Fitting a nanobody to a basic and aromatic protein surface

A surface that mixes positive charge with exposed hydrophobic side chains makes competing demands on a binder. Its arginines and lysine offer partners for acidic groups, while its tryptophans and phenylalanines offer nonpolar faces on which a buried charge could be costly. The largely helical site considered here, on a reverse transcriptase zinc-binding domain-containing protein from Glycine subgenus Soja, is such a surface.

The target sequence is MEGAAAVTQEDCFAKLWSIKVPSKIAIFAWRLIRDRLPTRHKLQRRQVQVADTSCPLCRVEEENAGHLFFHCSKIQPLWWEAMSWINLKGAAPLTPKMNFNQHMGLQVDGVRSNRWQCWWLALTWSIWKTRNSIVFSNASFDANKVFEDAIFILWTWLRNYEKGFTEHFNYWSSNIRQSFCTTRGLL

The starting nanobody is EVQLVESGGGLVQPGGSLRLSCAASGYAVSDYFNGWYRQAPGKGREFVAAIGDDGYIAYADSVKGRFTISRDNSKNTVYLQMNSLRAEDTAVYYCAAIDDDYDFTEYWGQGTQVTVSS

Structure prediction before any mutation:
Amino acid sequence: MEGAAAVTQEDCFAKLWSIKVPSKIAIFAWRLIRDRLPTRHKLQRRQVQVADTSCPLCRVEEENAGHLFFHCSKIQPLWWEAMSWINLKGAAPLTPKMNFNQHMGLQVDGVRSNRWQCWWLALTWSIWKTRNSIVFSNASFDANKVFEDAIFILWTWLRNYEKGFTEHFNYWSSNIRQSFCTTRGLL
Amino acid sequence: EVQLVESGGGLVQPGGSLRLSCAASGYAVSDYFNGWYRQAPGKGREFVAAIGDDGYIAYADSVKGRFTISRDNSKNTVYLQMNSLRAEDTAVYYCAAIDDDYDFTEYWGQGTQVTVSS
């Protein structure tokens, strides 16, 4: 088990470092897929006193990483919208690690997989930032802001790291579906 | 205030070894994700190795088996042992620390030059 687990973890980590995003985003994602983010459930399990373990977004279910990022009723519509861009359908895997592996290994003809991989990181990061603003800064949940912030930060990463990407934000964001597809996949 | 100071760079022949040190202050190296990155002339900065606050260690494929990251909590220092050096390892090496489970703030050293040539 230990040797097999170590190889699996190295494969996930090697994949993360191959994605052209800032180092802090790769480390954030690493902590996410290892269940190392300090969600309320995680803190309670480590015997840290937590008065309320419910998800700060929906306030219905317990806040663990699988719920917060993927299964929360406030978050699921964002993933459904994005998956519609590449005609992807299916139930979300239970855990963040399984979700990561599903999306990072995605082989759909006509999809720009490197951009989709960056999108997964952008959206999860935007969810984390909004969660923290609600918990620590008394912000309100705003699904449109979460989504638009993820689109903007993805654009900054493409501008900084993807060779040949020169599109202006307003034009690019108005045609977001086309960004994830090759010419073949646009149909 | 977080500060990172790299040392141990220099000129070495192919096949040789160097040990880089990153002396940290303002935080405990056991509490942060600590990493080494490098930048060759005309290229982007690339990941080399990291050691997490949980002790997990990761390496870039290009250095696996040749480089070893470690830390000494009593000296608050992160090390990179570089063996079997090659010309393509020539770069400025940077130490980085990433703190805060919530915001993932990045701290960088000033870099130390490693040159591998005959």
């Amino acid at each position: 088990m230990e040797g097999a687990a170590a190889v699996t973890q190295e494969d996930c980590f090697a994949k993360l470092w191959s994605i052209k995003v800032p180092s802090k985003i790769a480390i954030f994602a690493w902590r996410l897929i290892r269940d190392r983010l300090p969600t309320r459930h995680k803190l309670q399990r480590r015997q840290v006193q937590v008065a309320d373990t419910s998800c700060p977004l929906c306030r219905v279910e317990e806040e663990n990483a699988g719920h917060l990022f993927f299964h929360c009723s406030k978050i699921q519509p964002l993933w459904w919208e994005a998956m519609s861009w590449i005609n992807l359908k299916g139930a979300a895997p239970l855990t963040p690690k399984m979700n990561f592996n599903q999306h990072m290994g995605l082989q759909v003809d006509g999809v720009r997989s490197n951009r989709w991989q960056c999108w997964w990181l952008a959206l999860t990061w935007s969810i984390w930032k909004t969660r923290n603003s609600i918990v620590f800064s008394n912000a309100s949940f705003d699904a449109n802001k979460v989504f638009e912030d993820a689109i903007f930060i993805l654009w900054t990463w493409l501008r900084n790291y993807e060779k040949g990407f020169t599109e202006h934000f307003n034009y690019w964001s108005s045609n977001i579906r086309q960004s994830f597809c090759t010419t073949r996949g646009l149909l | 205030e977080v500060q990172l100071v790299e040392s141990g760079g220099g000129l070495v022949q192919p096949g040789g070894s160097l040990r880089l040190s990153c002396a940290a202050s303002g935080y405990a190296v056991s509490d942060y994700f600590n990493g080494w990155y490098r930048q060759a002339p005309g290229k982007g900065r690339e990941f080399v190795a990291a050691i997490g606050d949980d002790g997990y260690i990761a390496y870039a494929d290009s250095v696996k088996g040749r480089f070893t990251i470690s830390r000494d909590n009593s000296k608050n220092t992160v090390y990179l042992q570089m063996n079997s050096l090659r010309a393509e390892d020539t770069a400025v090496y940077y130490c980085a620390a990433i703190d805060d489970d919530y915001d993932f703030t990045e701290y960088w050293g000033q870099g130390t030059q490693v040159t591998v040539s005959s």

Residues are numbered sequentially along each chain, without an antibody numbering scheme. Nothing here is measured: the structures are predictions, and every effect on binding is judged from how a model rates the interface. Each variant swaps residues in the template, meaning the best design so far, and is compared with it.

Swapping D to I at position 101, in CDR3, is predicted to weaken binding. The aspartate forms a salt bridge with target R31 and rests on target P38. Isoleucine keeps only the proline contact, and the binder's Y102 stops packing against target N132. The lost charge pair is a likely cause.

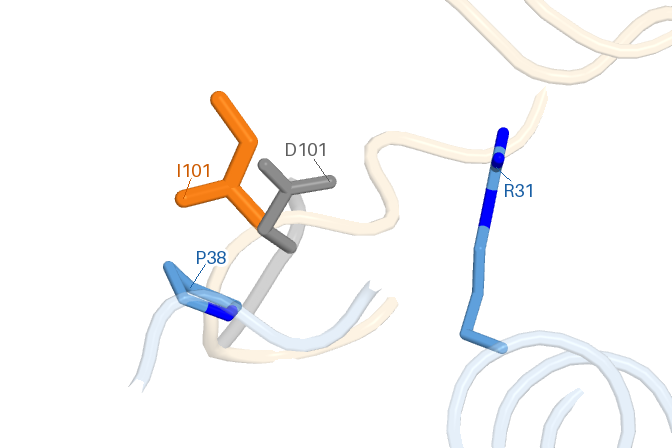
D to I at position 101 beside target R31 and P38, with the old side chain gray, the new one orange and the target blue. Throughout, dashed lines are the polar contacts of just the one model drawn; the text counts only contacts that most of the models share.

Replacing F with V at position 104, also in CDR3, scores far below the template. The phenylalanine sits among target I27, F28, R31, L37 and W125, and with valine the model cannot place the binder reliably. A short, branched side chain probably leaves this mostly hydrophobic pocket unfilled.

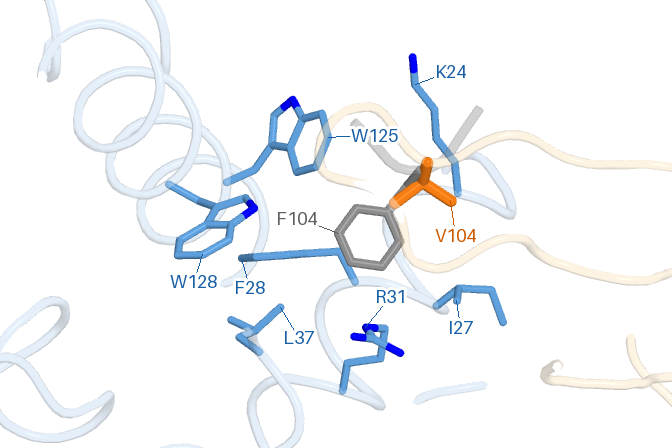
F to V at position 104, with target I27, F28, L37 and W125.

F to W at position 104 is predicted to weaken binding. Tryptophan touches the same pocket residues, but the binder's Y102 loses target P38 and W128, including a backbone hydrogen bond to the latter. The larger ring may displace the loop, a cost apparently not repaid by new contacts from binder A50 to target W30 and binder D100 to target R31.

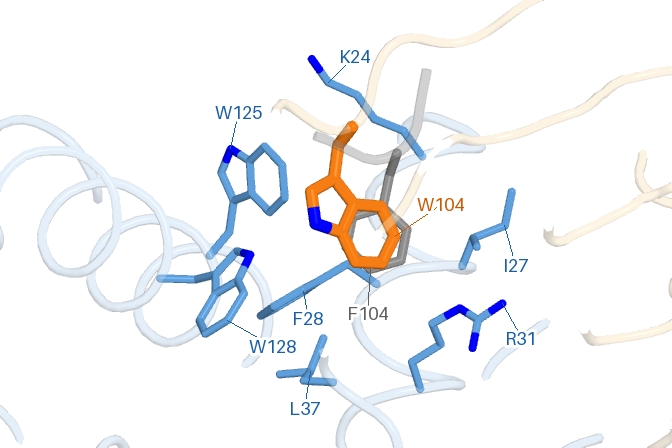
F to W at position 104, with target I27, F28, W125 and W128.

A variant combining D to I at position 53, in CDR2, with E to Q at position 106, in CDR3, scores far below the template. Originally the aspartate pairs with target R31, and the glutamate lies against target K24 and hydrogen bonds to its backbone. With both charges gone no dependable binding arrangement emerges, and the two effects cannot be separated.

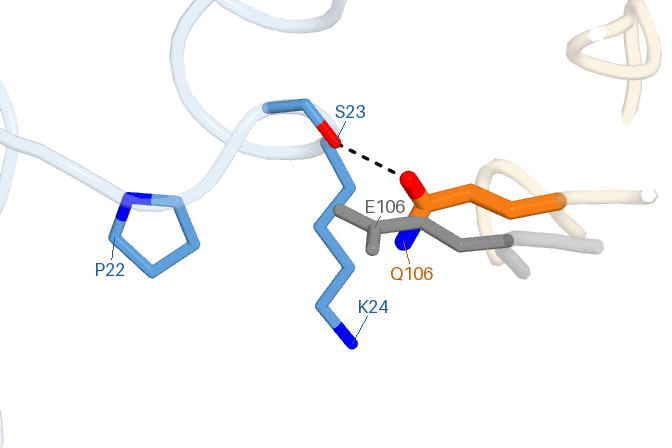
E to Q at position 106, with target P22, S23 and K24.

I to T at position 98, in CDR3, is predicted to strengthen binding greatly. Both side chains touch target I27, but with threonine the binder's Y56 packs against and hydrogen bonds to target W17, and its E106 gains a hydrogen bond to target S23. The smaller, more polar residue may let the surfaces settle together. This variant becomes the template.

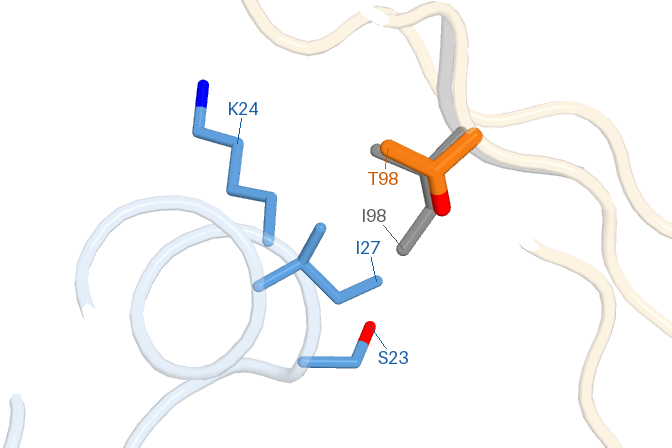
I to T at position 98, with target S23, K24 and I27.

Two CDR2 swaps, D to N at position 54 and Y to R at position 59, together score below the template. Asparagine still touches target W30 and R34 but forfeits the salt bridge to R34, which binder D53 picks up. Position 59 has no lasting contact either way. Binder Y56 also leaves target W17, and binder E106 loses its bond to the target K24 backbone. Either swap could be responsible.

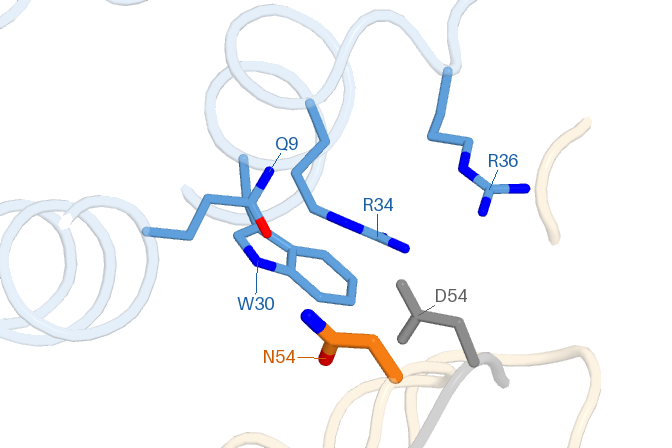
D to N at position 54, with target W30, R34 and R36.

Shortening E to D at position 106 is predicted to weaken binding. Aspartate keeps the charge, the hydrogen bonds to target S23 and the K24 backbone, and the packing on K24. The contacts therefore do not explain the loss, although a shorter side chain might reach these partners with poorer geometry.

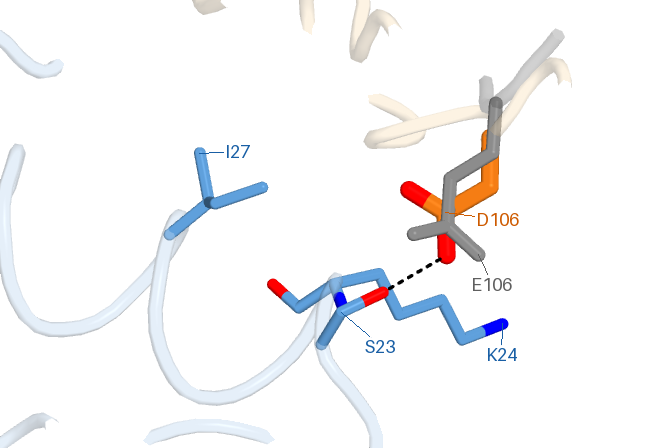
E to D at position 106, with target S23 and K24.

Y to W at position 59 scores about level with the template. Unlike tyrosine, the tryptophan engages target Q9, through packing and a backbone hydrogen bond. The binder shifts, its D100 pairs with target R31, and its Y56 leaves target W17. Gains and losses seem to cancel, and the swap is not kept.

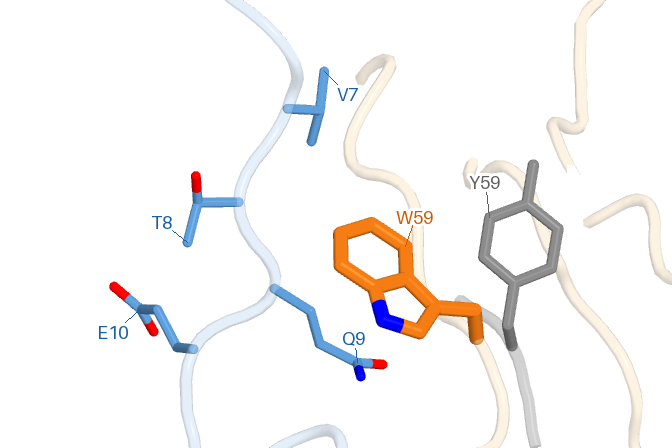
Y to W at position 59, with target Q9 and its neighbors.

A to G at position 58, in CDR2, scores above the template. Alanine touches target W17, whereas glycine has no persistent contact, so the contacts offer no direct explanation. Removing the methyl group may relieve crowding or free the backbone. Glycine is carried forward.

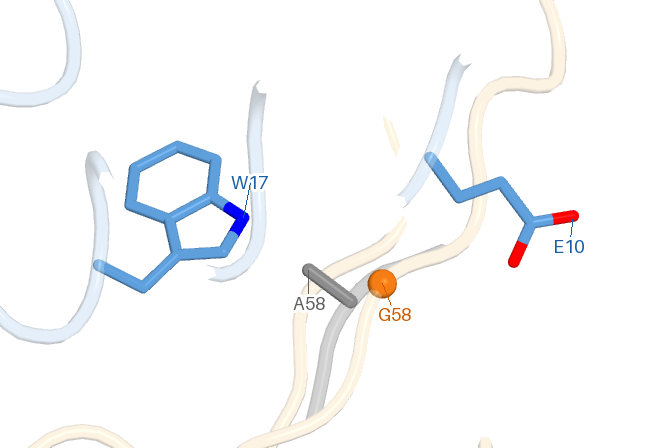
A to G at position 58, with target E10 and W17.

Pairing Y to W at position 56, in CDR2, with Y to V at position 102, in CDR3, is predicted to weaken binding. Tryptophan keeps the packing on target F13, W17, W30 and R34 but loses the hydrogen bond to W17. Valine retains the backbone hydrogen bonds to target W128 and N132 and still touches F136, yet no longer reaches P38. Each swap gives something up, and this variant alone cannot apportion the cost.

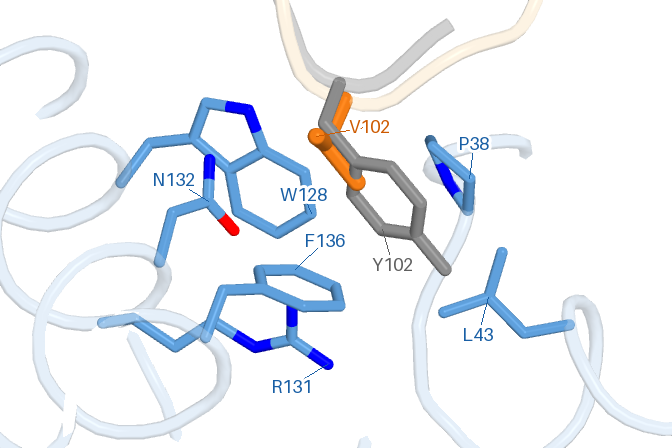
Y to V at position 102, with target P38, W128, N132 and F136.

Y to W at position 32, in CDR1, together with D to L at position 100, in CDR3, is predicted to strengthen binding. Neither ring at position 32 holds a target contact. Leucine gives up a salt bridge to target R31 but packs on both R31 and W30, plausibly suiting the indole and the arginine's nonpolar stem. Binder D103 and F104 also gain contacts with target K24. Credit belongs to the pair, and both swaps enter the template.

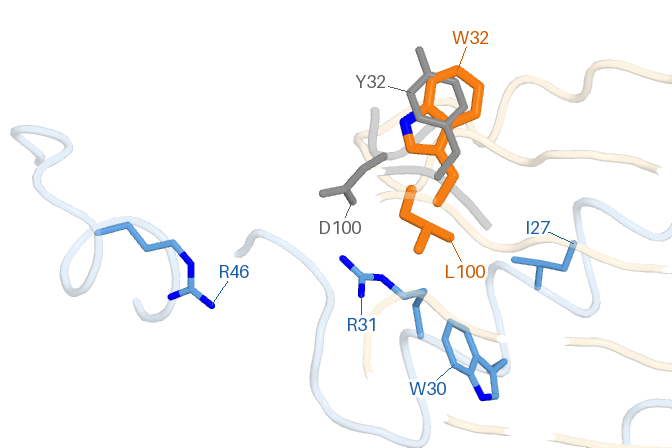
D to L at position 100 and Y to W at position 32, with target W30, R31 and R46.

On its own, Y to W at position 56 leaves predicted binding about unchanged. Tryptophan covers target F13, W17 and W30 as tyrosine does, trading the W17 hydrogen bond for contact with R34. This suggests that valine at position 102 caused the earlier loss, although the template has since changed. Tyrosine stays.

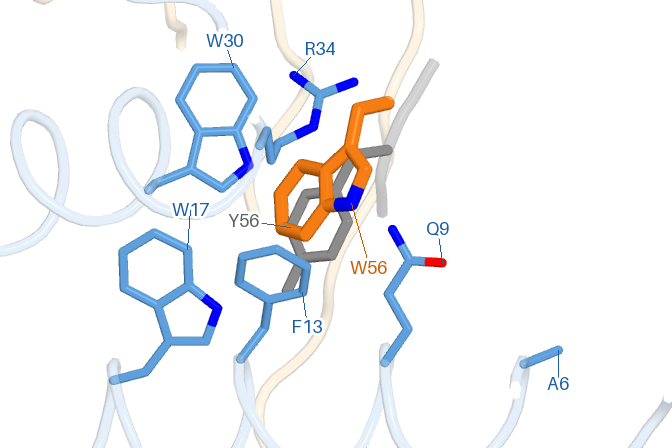
Y to W at position 56, with target F13, W17, W30 and R34.

L to F at position 100 scores much the same as the template. Both side chains pack on target W30 and R31, so this patch appears to accept aliphatic and aromatic groups alike. Leucine is retained.

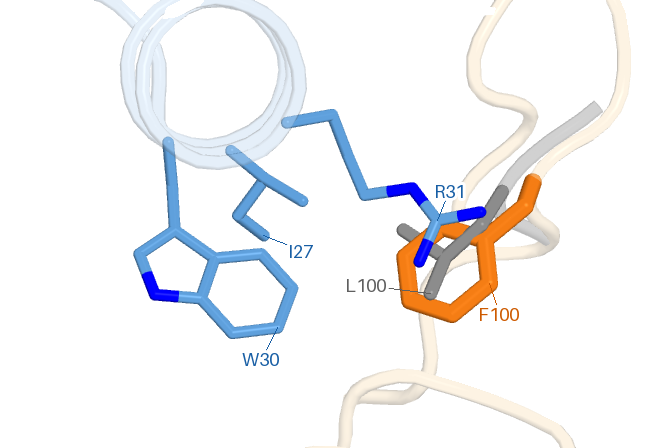
L to F at position 100, with target W30 and R31.

Reverting T to I at position 98 and L to D at position 100 scores far below the template. Isoleucine still touches target I27, and aspartate regains its salt bridge to R31 but loses W30. Binder E106 leaves target S23, and binder D103 loses its backbone bond to target K24. The result agrees with the earlier gain from threonine but does not isolate position 100.

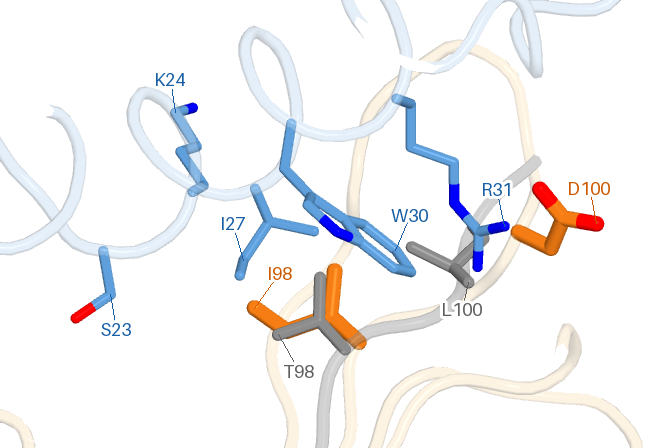
T to I at position 98 and L to D at position 100, with target S23, I27, W30 and R31.

E to I at position 106 is predicted to weaken binding. Isoleucine packs on target S23, K24 and I27 but cannot make the glutamate's hydrogen bonds, and binder D103 and F104 lose K24. Taken with the aspartate result, this suggests that both polarity and reach matter here.

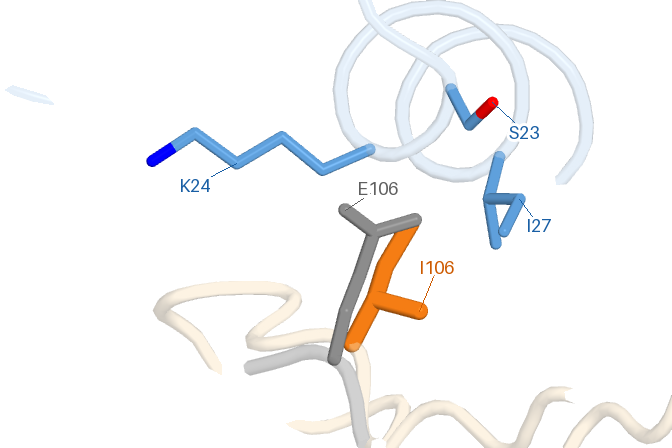
E to I at position 106, with target S23, K24 and I27.

Swapping D to E at both positions 53 and 101 makes no clear difference to predicted binding. Position 53 keeps its salt bridge to target R31. Position 101, which in this template only grazes target P38, now brushes W128 too. The extra length appears tolerated, and the template stands.

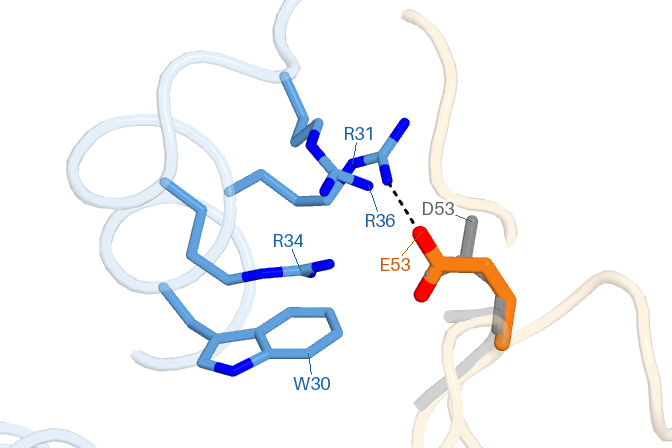
D to E at position 53, with target R31 and R34.

With Y to M at position 56 and F to L at position 104, predicted binding weakens sharply. Methionine touches target F13 and R34 but abandons W17 and W30, while leucine falls short of target L37 and W125. The salt bridge from binder D53 to target R31 also disappears. Both lost rings probably matter, in unknown proportion.

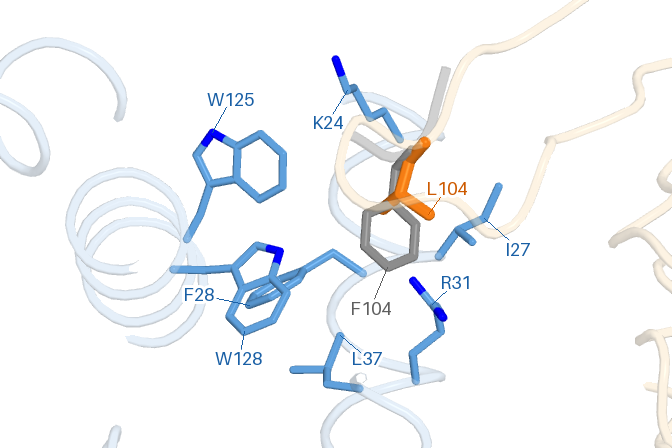
F to L at position 104, with target I27, F28, L37 and W125.

The best design carries W32, G58, T98 and L100. It scores far above the starting nanobody, and its interface is predicted with confidence.

Its sequence is EVQLVESGGGLVQPGGSLRLSCAASGYAVSDWFNGWYRQAPGKGREFVAAIGDDGYIGYADSVKGRFTISRDNSKNTVYLQMNSLRAEDTAVYYCAATDLDYDFTEYWGQGTQVTVSS

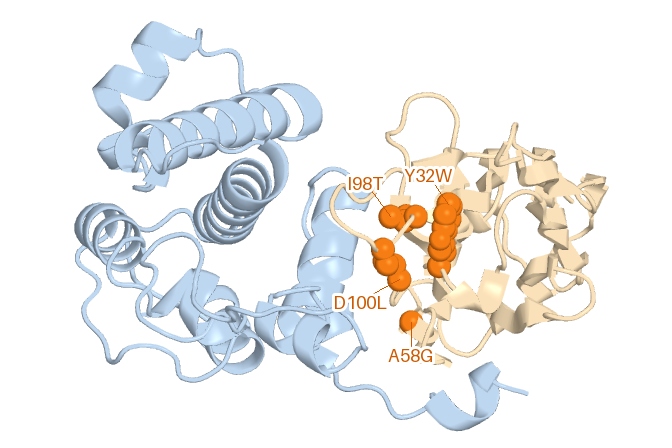
The final complex, with the target pale blue, the binder pale orange and the changed side chains as orange spheres.

The predictions favor a binder built around aromatic anchors. Position 104 does best with phenylalanine in the pocket of target I27, F28, L37 and W125. Tyrosine at position 102 spans target P38 to F136, and tyrosine or tryptophan at position 56 covers target F13, W17 and W30. Binder F33 and F47, never varied, add packing on target W17.

Around these anchors, the model favors threonine at position 98, glycine at 58 and, with tryptophan at 32, leucine or phenylalanine at 100 against target W30 and R31. The modelled interface also uses acids at positions 53 and 54, facing target R31, R34 and R36, and glutamate at 106 beside target S23 and K24. The predictions argue against resizing the ring at 104, restoring isoleucine at 98, shortening the side chain at 106, or putting isoleucine in place of the acid at 101 or 106.